# Single edits to a minibinder against an Apioideae S-protein homolog

The binder covers a patch of β-strands and an adjoining loop on its target, an S-protein homolog from Apioideae. This surface offers an exposed strand edge, along with aromatic and aliphatic side chains set among charged ones.

Target sequence: MKSSFIFFMIFLTKCYAINDSLTFSFEMHVRNGVSDPMWVHCASKDDEIGKFHLQPNEEIKWKFNVQFFLRTTYFCHFWWKNLDRAFEVFNKDYYHKCSKQGNGVFPCYWLAKPDGFYFATSDKPFPGPDWTIEHTWTDK

Starting sequence of the 66-residue minibinder: QERLEELRREAEELYEEAEKEGGSFIIVEVVGPNGKIKAIRIVFKKATKKIERYIEEIQRRLEELQ

Co-folded model of the target and the binder:
Amino acid sequence: MKSSFIFFMIFLTKCYAINDSLTFSFEMHVRNGVSDPMWVHCASKDDEIGKFHLQPNEEIKWKFNVQFFLRTTYFCHFWWKNLDRAFEVFNKDYYHKCSKQGNGVFPCYWLAKPDGFYFATSDKPFPGPDWTIEHTWTDK
Amino acid sequence: QERLEELRREAEELYEEAEKEGGSFIIVEVVGPNGKIKAIRIVFKKATKKIERYIEEIQRRLEELQ
């Protein structure tokens, strides 16, 4: 490979890398891991993702871009039987966790189970060491 | 079914075009336990009038399938 070509490719990569470092792409996954249907309502400050009646093992997923300032948050509200829980499925902490795992589009995974809500940064089998319980259900 | 996957791909292509113009929208997918897409919802944010027209066309076709 000629030296001139390598230098030119390095220069272009630096320009694109600076631009790409200002915007990061994420993909959120929220899955019903119980044996009953459940309602899930997700939104951010600016975006109404929607309300979904998820059957067992169904999930919702969506991609979104996060700017350099890391102010993007998404929250979801879950209803199952007489229980519910609302919490942020994406915030600054999950930005850092998800962006350490993978290339291009960074995945974040949430799994609602009878004992609570599990989070992972990779699509590995549950149960497993990559799944951490983050929240529990509350009585309404 | 196969048409829902086609519309998903069309929406993704439009998403990339919108990003180049400084716009954005969100494609929300409902995925069944077999890994197949069951439903699609488009959450419109901002775009040029051209992109908005294409989004409305995709949404109309989604309503026919869903």
């Amino acid at each position: 490979m000629k030296s001139s070509f390598i230098f030119f490719m390095i220069f272009l990569t630096k320009c694109y890398a600076i631009n790409d470092s200002l915007t990061f792409s994420f993909e959120m996954h929220v899955r019903n891991g119980v044996s009953d249907p459940m309602w899930v309502h997700c939104a951010s400050k600016d975006d109404e993702i929607g309300k979904f009646h998820l059957q067992p093992n169904e999930e919702i997923k969506w991609k979104f871009n996060v700017q350099f300032f890391l102010r993007t948050t998404y929250f979801c509200h879950f209803w199952w039987k007489n229980l519910d829980r609302a919490f942020e499925v994406f915030n600054k902490d999950y930005y850092h966790k998800c962006s350490k795992q993978g290339n291009g589009v960074f995945p974040c995974y949430w799994l609602a189970k009878p004992d609570g809500f599990y989070f992972a940064t990779s699509d590995k089998p549950f149960p497993g060491p990559d799944w951490t319980i983050e929240h529990t259900w509350t009585d309404k | 079914q196969e048409r829902l996957e086609e519309l998903r791909r069309e929406a993704e292509e439009l998403y990339e075009e919108a990003e180049k113009e400084g716009g954005s929208f969100i494609i929300v997918e409902v995925v069944g336990p077999n890994g197949k897409i069951k439903a699609i919802r488009i959450v419109f944010k901002k775009a040029t009038k051209k992109i908005e027209r294409y989004i409305e066309e995709i949404q109309r076709r989604l309503e026919e399938l869903q």

All structures and outcomes described here are computed predictions, and none comes from an experiment.

In the starting design, the binder's first strand pairs with the target through backbone hydrogen bonds, from Glu29 to target Lys61 and from Val31 to target Glu59. Binder Ile26, Val28 and Val30 cover a hydrophobic area formed by target Ile49, Phe52 and Trp62. The second strand reaches target Asp47 and Glu48 in the loop, and the first helix reaches target Asn65. Each edit is made to the working design, meaning the best binder so far, and judged against it.

## Lysine in place of Val30

It seems that lysine in place of Val30 is favorable to predicted binding. The valine, on the first strand, touches only target Phe52. Lysine keeps that contact, extends along target Leu54 and Ile60, hydrogen-bonds to the backbone of His53 and forms a salt bridge with Glu58. Binder Lys38 gives up its own bridge to that glutamate, while binder Arg41 gains a hydrogen bond to the backbone of target Ile49. Lysine probably suits the site because its hydrocarbon stem covers nonpolar surface while its amine reaches polar partners beyond. This becomes the working design.

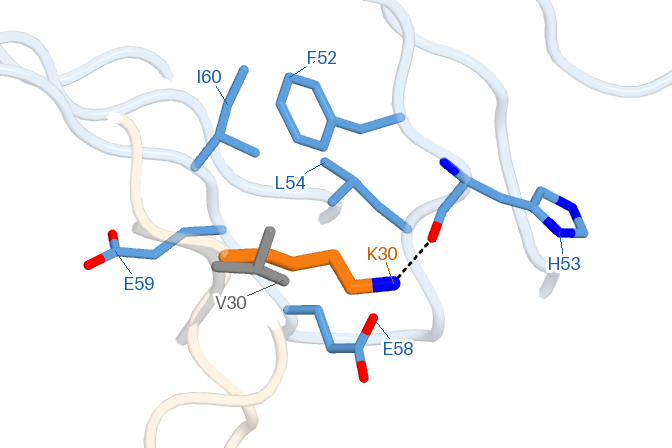
Lysine (orange) in place of Val30 (gray), with target Phe52, His53, Leu54, Glu58, Glu59 and Ile60 in blue. Here and below, any dashes link polar atoms that lie close in one sampled model; only those that persist from model to model count as bonds in the text.

## Arginine in place of Lys20

For arginine in place of Lys20, the predicted verdict is an equivalent binder. Neither side chain makes a lasting contact with the target from this position in the first helix, and Lys20 stays.

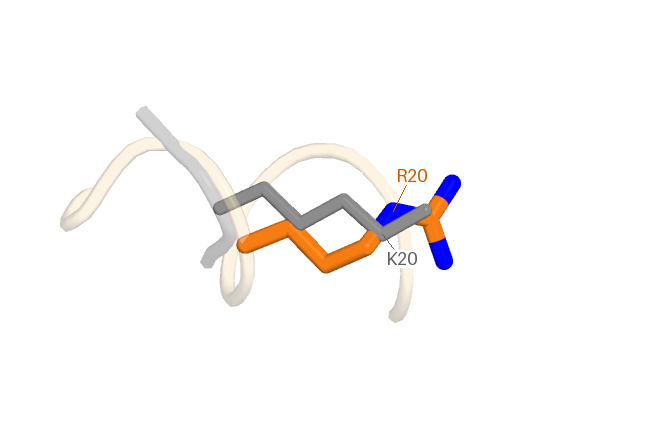
Arginine in place of Lys20, with no target residue near enough to draw.

## Isoleucine in place of Val31

The design with isoleucine in place of Val31 is predicted to bind about as tightly as the working design. The backbone bond to target Glu59 and the contact with Lys61 persist, and the larger side chain also rests against Glu59. Binder Lys38 regains its bridge to target Glu58, while binder Lys30 leaves target Phe52 and binder Arg41 loses its hydrogen bond. These shifts may offset one another. Val31 stays.

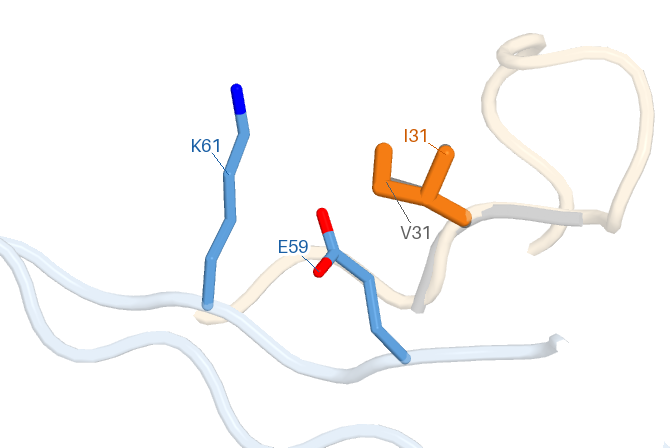
Isoleucine in place of Val31, beside target Glu59 and Lys61.

## Serine in place of Glu29

Consider serine in place of Glu29: predicted affinity is neither raised nor lowered. Both residues lie against target Lys61 and pair with its backbone. Because that pairing uses main-chain atoms, the side chain's length and charge apparently matter little. The edit is not kept.

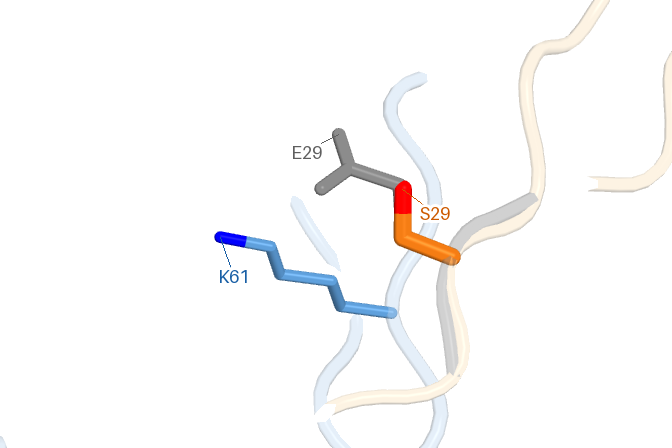
Serine in place of Glu29, beside target Lys61.

## Glutamine in place of Gly32

As for glutamine in place of Gly32, the binder is expected to bind about as well as before. Glycine only grazes target Asn57 and Glu58, and glutamine only grazes Glu58, so the added side chain seems to find no real partner. Gly32 stays.

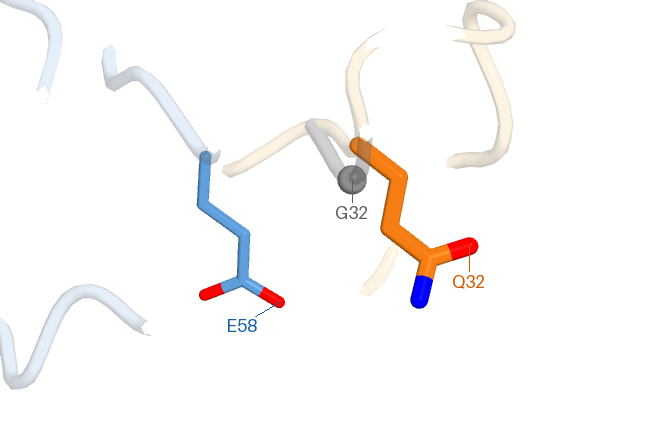
Glutamine in place of Gly32, near target Glu58.

## Glutamate in place of Val28

With glutamate in place of Val28, modelled binding moves sharply downward. Valine sits against target Ile49 and Phe52, whereas glutamate retains only Ile49. Binder Lys30 also loses contact with target Phe52 and Leu54. The helix contacts rearrange too: binder Glu19 loses its hydrogen bond to target Asn65, and binder Glu12 bridges to target Lys63 but approaches the like charge of target Glu27. The likely cause is the cost of placing a carboxylate on hydrophobic surface, where it sheds water without compensation. Val28 stays.

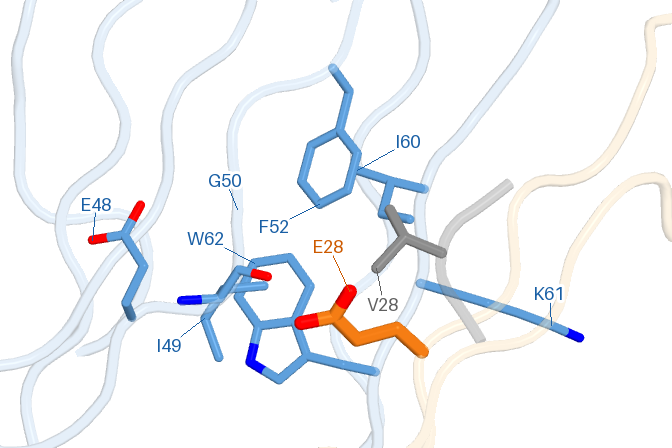
Glutamate in place of Val28, among target residues including Ile49, Phe52, Ile60 and Trp62.

## Asparagine in place of Glu29

Asparagine in place of Glu29 seems inconsequential for predicted binding. Like serine, it preserves both the backbone pairing and the contact with target Lys61, again suggesting that this position works mainly through its backbone. The working design is unchanged.

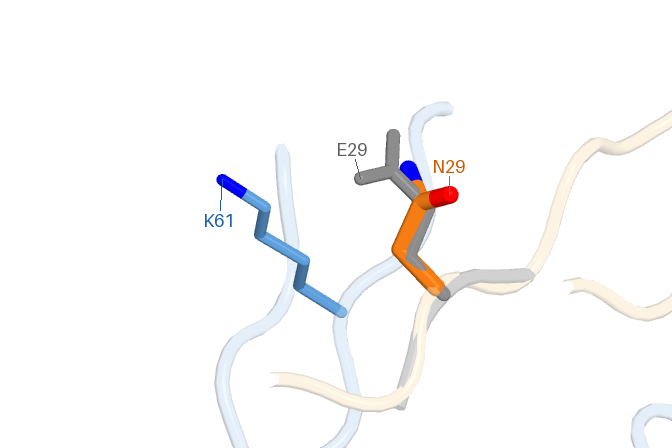
Asparagine in place of Glu29, beside target Lys61.

## Glutamate in place of Lys45

For glutamate in place of Lys45, the computed verdict is an impaired binder. The lysine, on the second strand, forms a salt bridge with target Asp47. Glutamate still touches that aspartate but sets one negative charge beside another, which probably turns attraction into repulsion. The edit is dropped.

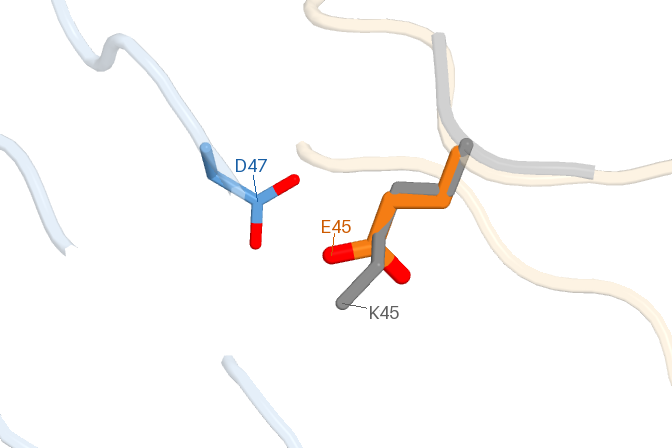
Glutamate in place of Lys45, with target Asp47.

## Methionine in place of Ile26

The design with methionine in place of Ile26 is predicted to bind more weakly than the working design. From the first strand, isoleucine fits against target Asp47, Ile49 and Trp62, but methionine loses the tryptophan. A β-branched side chain, which also favors strand geometry, may fill this space better than a flexible, unbranched one. Ile26 stays.

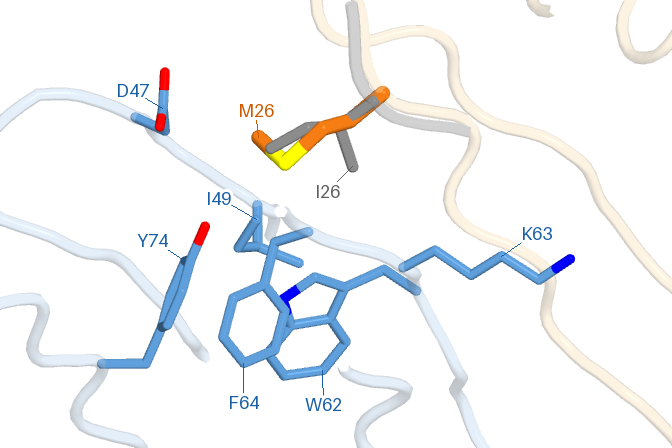
Methionine in place of Ile26, among target residues including Asp47, Ile49 and Trp62.

## Glutamine in place of Glu12

With glutamine in place of Glu12, computed affinity is essentially unchanged. The glutamate, on the first helix, just brushes target Lys63, and glutamine holds no persistent contact. The charge appears to contribute little, and the edit is not kept.

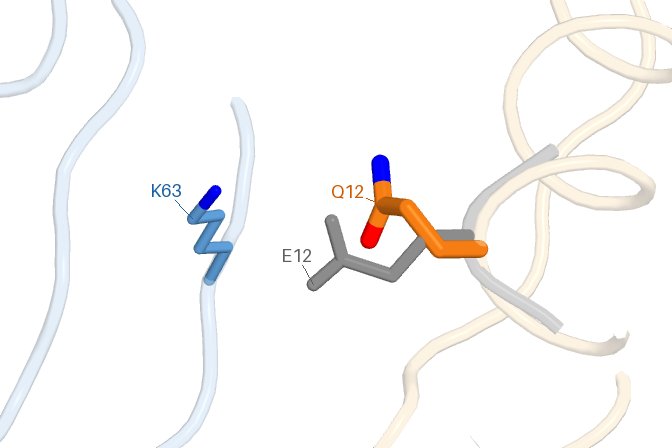
Glutamine in place of Glu12, with target Lys63.

## Phenylalanine in place of Lys45

As for phenylalanine in place of Lys45, the binder ends up with worse predicted binding. The salt bridge to target Asp47 disappears, and the ring finds no stable partner, although binder Phe44 now touches the aspartate. Binder Arg41 also loses its hydrogen bond to target Ile49. A nonpolar ring presumably has little to offer a carboxylate. The edit is dropped.

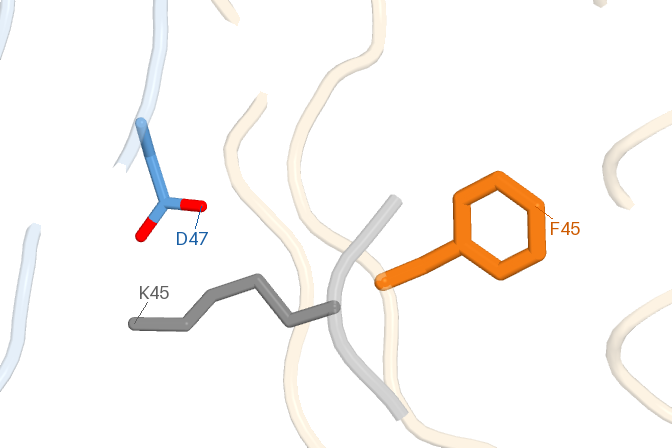
Phenylalanine in place of Lys45, with target Asp47.

## Glutamine in place of Lys45

With glutamine in place of Lys45, modelled binding moves upward. Glutamine stays against target Asp47 and replaces the salt bridge with a hydrogen bond. Lysine and glutamine can both donate such a bond, unlike glutamate and phenylalanine, so the site appears to want a donor without requiring positive charge. The contacts do not explain why the amide outperforms the amine. Gln45 joins Lys30 in the working design.

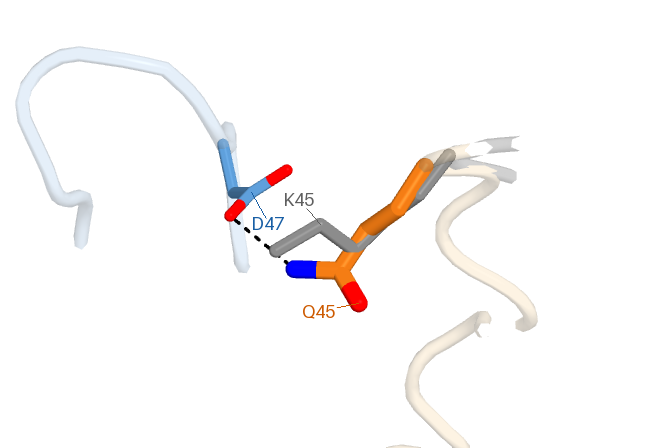
Glutamine in place of Lys45, with target Asp47.

## Lysine in place of Arg41

It seems that lysine in place of Arg41 is unfavorable to predicted binding. Both residues reach from the second strand to hydrogen-bond with the backbone of target Ile49, but only arginine lies against Phe52. Binder Lys30 also loses touch with that ring. Since charge is conserved, the difference probably lies in shape, as arginine's flat guanidinium group suits an aromatic neighbor. Arg41 stays.

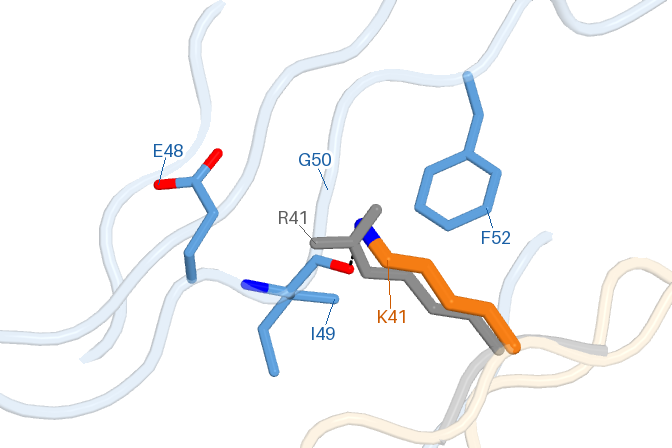
Lysine in place of Arg41, with target Glu48, Ile49, Gly50 and Phe52.

## Valine in place of Lys30

For valine in place of Lys30, which restores the starting residue, the predicted verdict is a greatly impaired binder. Contact shrinks to target Phe52, giving up His53, Leu54, Glu58 and Ile60, and binder Arg41 loses its hydrogen bond. Binder Lys38 resumes its salt bridge with target Glu58, evidently without making up the loss. Lys30 stays.

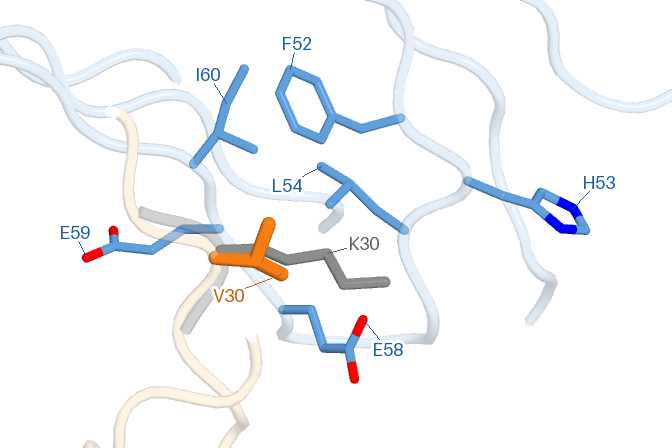
Valine in place of Lys30, with target Phe52, His53, Leu54, Glu58, Glu59 and Ile60.

## Isoleucine in place of Tyr15

The design with isoleucine in place of Tyr15 is expected to bind far more weakly. In the working design, this tyrosine on the first helix hydrogen-bonds to target Asn65. Isoleucine is shorter, lacks a hydroxyl and makes no sustained contact with the target. Tyrosine may therefore anchor the helix at this end of the site, and a new salt bridge from binder Glu29 to target Lys61 does not compensate. Tyr15 stays.

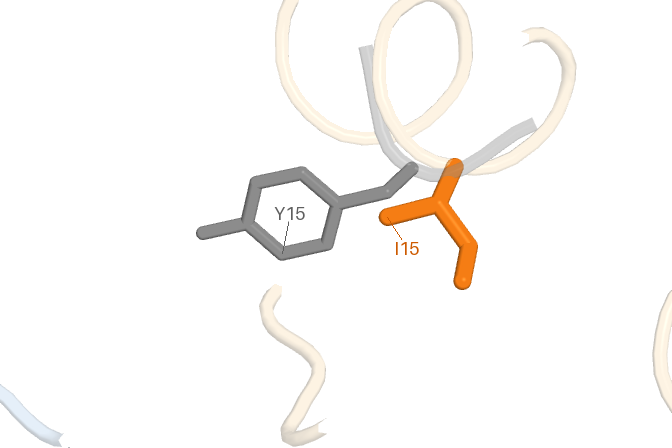
Isoleucine in place of Tyr15, with the previous binder superposed on the new pose and no target residue near enough to draw.

## Asparagine in place of Lys30

Consider asparagine in place of Lys30: predicted affinity is greatly lowered. Asparagine touches target Phe52 and Ile60 and hydrogen-bonds to the backbone of Glu59, but it loses Leu54, the His53 bond and the Glu58 salt bridge. As with valine, binder Lys38 takes over that bridge. Polarity alone thus seems insufficient, and the position probably needs lysine's reach, its charge or both. The edit is dropped.

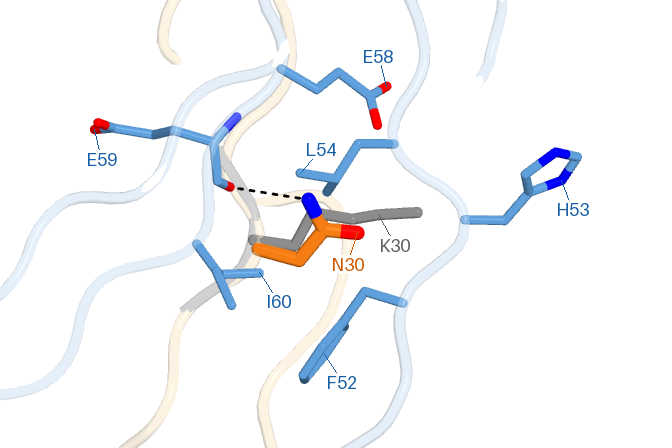
Asparagine in place of Lys30, with target Phe52, His53, Leu54, Glu58, Glu59 and Ile60.

## Leucine in place of Ile27

As for leucine in place of Ile27, the binder is predicted to bind worse. Either residue only skims target Lys61, Trp62 and Lys63. Binder Lys30 loses target Phe52 and binder Arg41 loses its hydrogen bond, but the same losses carry no net penalty with isoleucine in place of Val31. The contacts therefore leave this result unexplained, although leucine's weaker preference for strands may contribute. Ile27 stays.

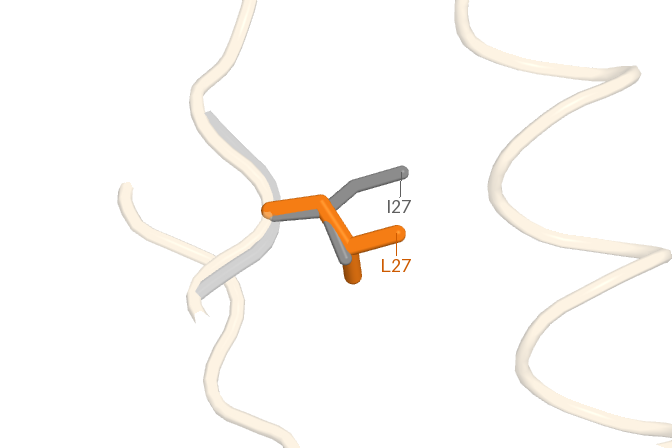
Leucine in place of Ile27, with no target residue near enough to draw.

## The final design

The best design overall carries lysine in place of Val30 and glutamine in place of Lys45. It is predicted to bind better than the starting design, and its interface is modelled with confidence.

Final sequence: QERLEELRREAEELYEEAEKEGGSFIIVEKVGPNGKIKAIRIVFQKATKKIERYIEEIQRRLEELQ

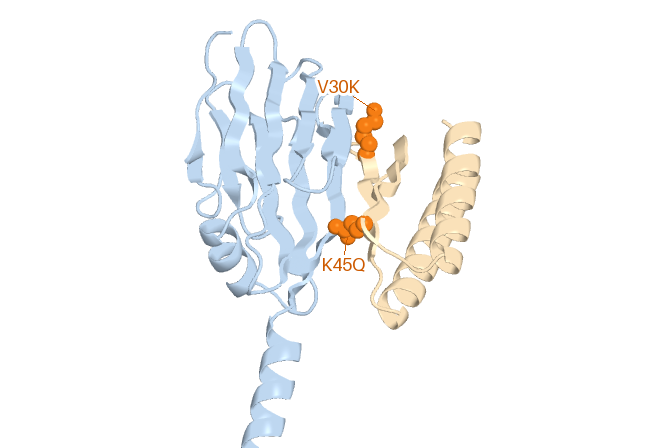
The final complex, with the target in pale blue, the binder in pale orange and the side chains that differ from the start as orange spheres.

## What this target wants from a binder

The predictions favor a binder strand that pairs with the backbone of target Glu59 and Lys61 and presents branched hydrophobic residues, Ile26 and Val28, to target Ile49, Phe52 and Trp62. At binder position 30 they favor a long, positive lysine that crosses target Leu54 and Ile60 to reach His53 and Glu58. Around this strand, they favor binder Arg41 against target Phe52, a hydrogen-bond donor at position 45 for target Asp47 (glutamine is the best of those tried), and binder Tyr15 bonded to target Asn65.

Binder positions 12, 20, 29, 31 and 32 tolerate the edits tried, without gain. The predictions most strongly disfavor glutamate at 28, short side chains at 30 and isoleucine at 15. They also argue against an acidic or aromatic residue at 45, and against the seemingly conservative choices of methionine at 26, leucine at 27 and lysine at 41.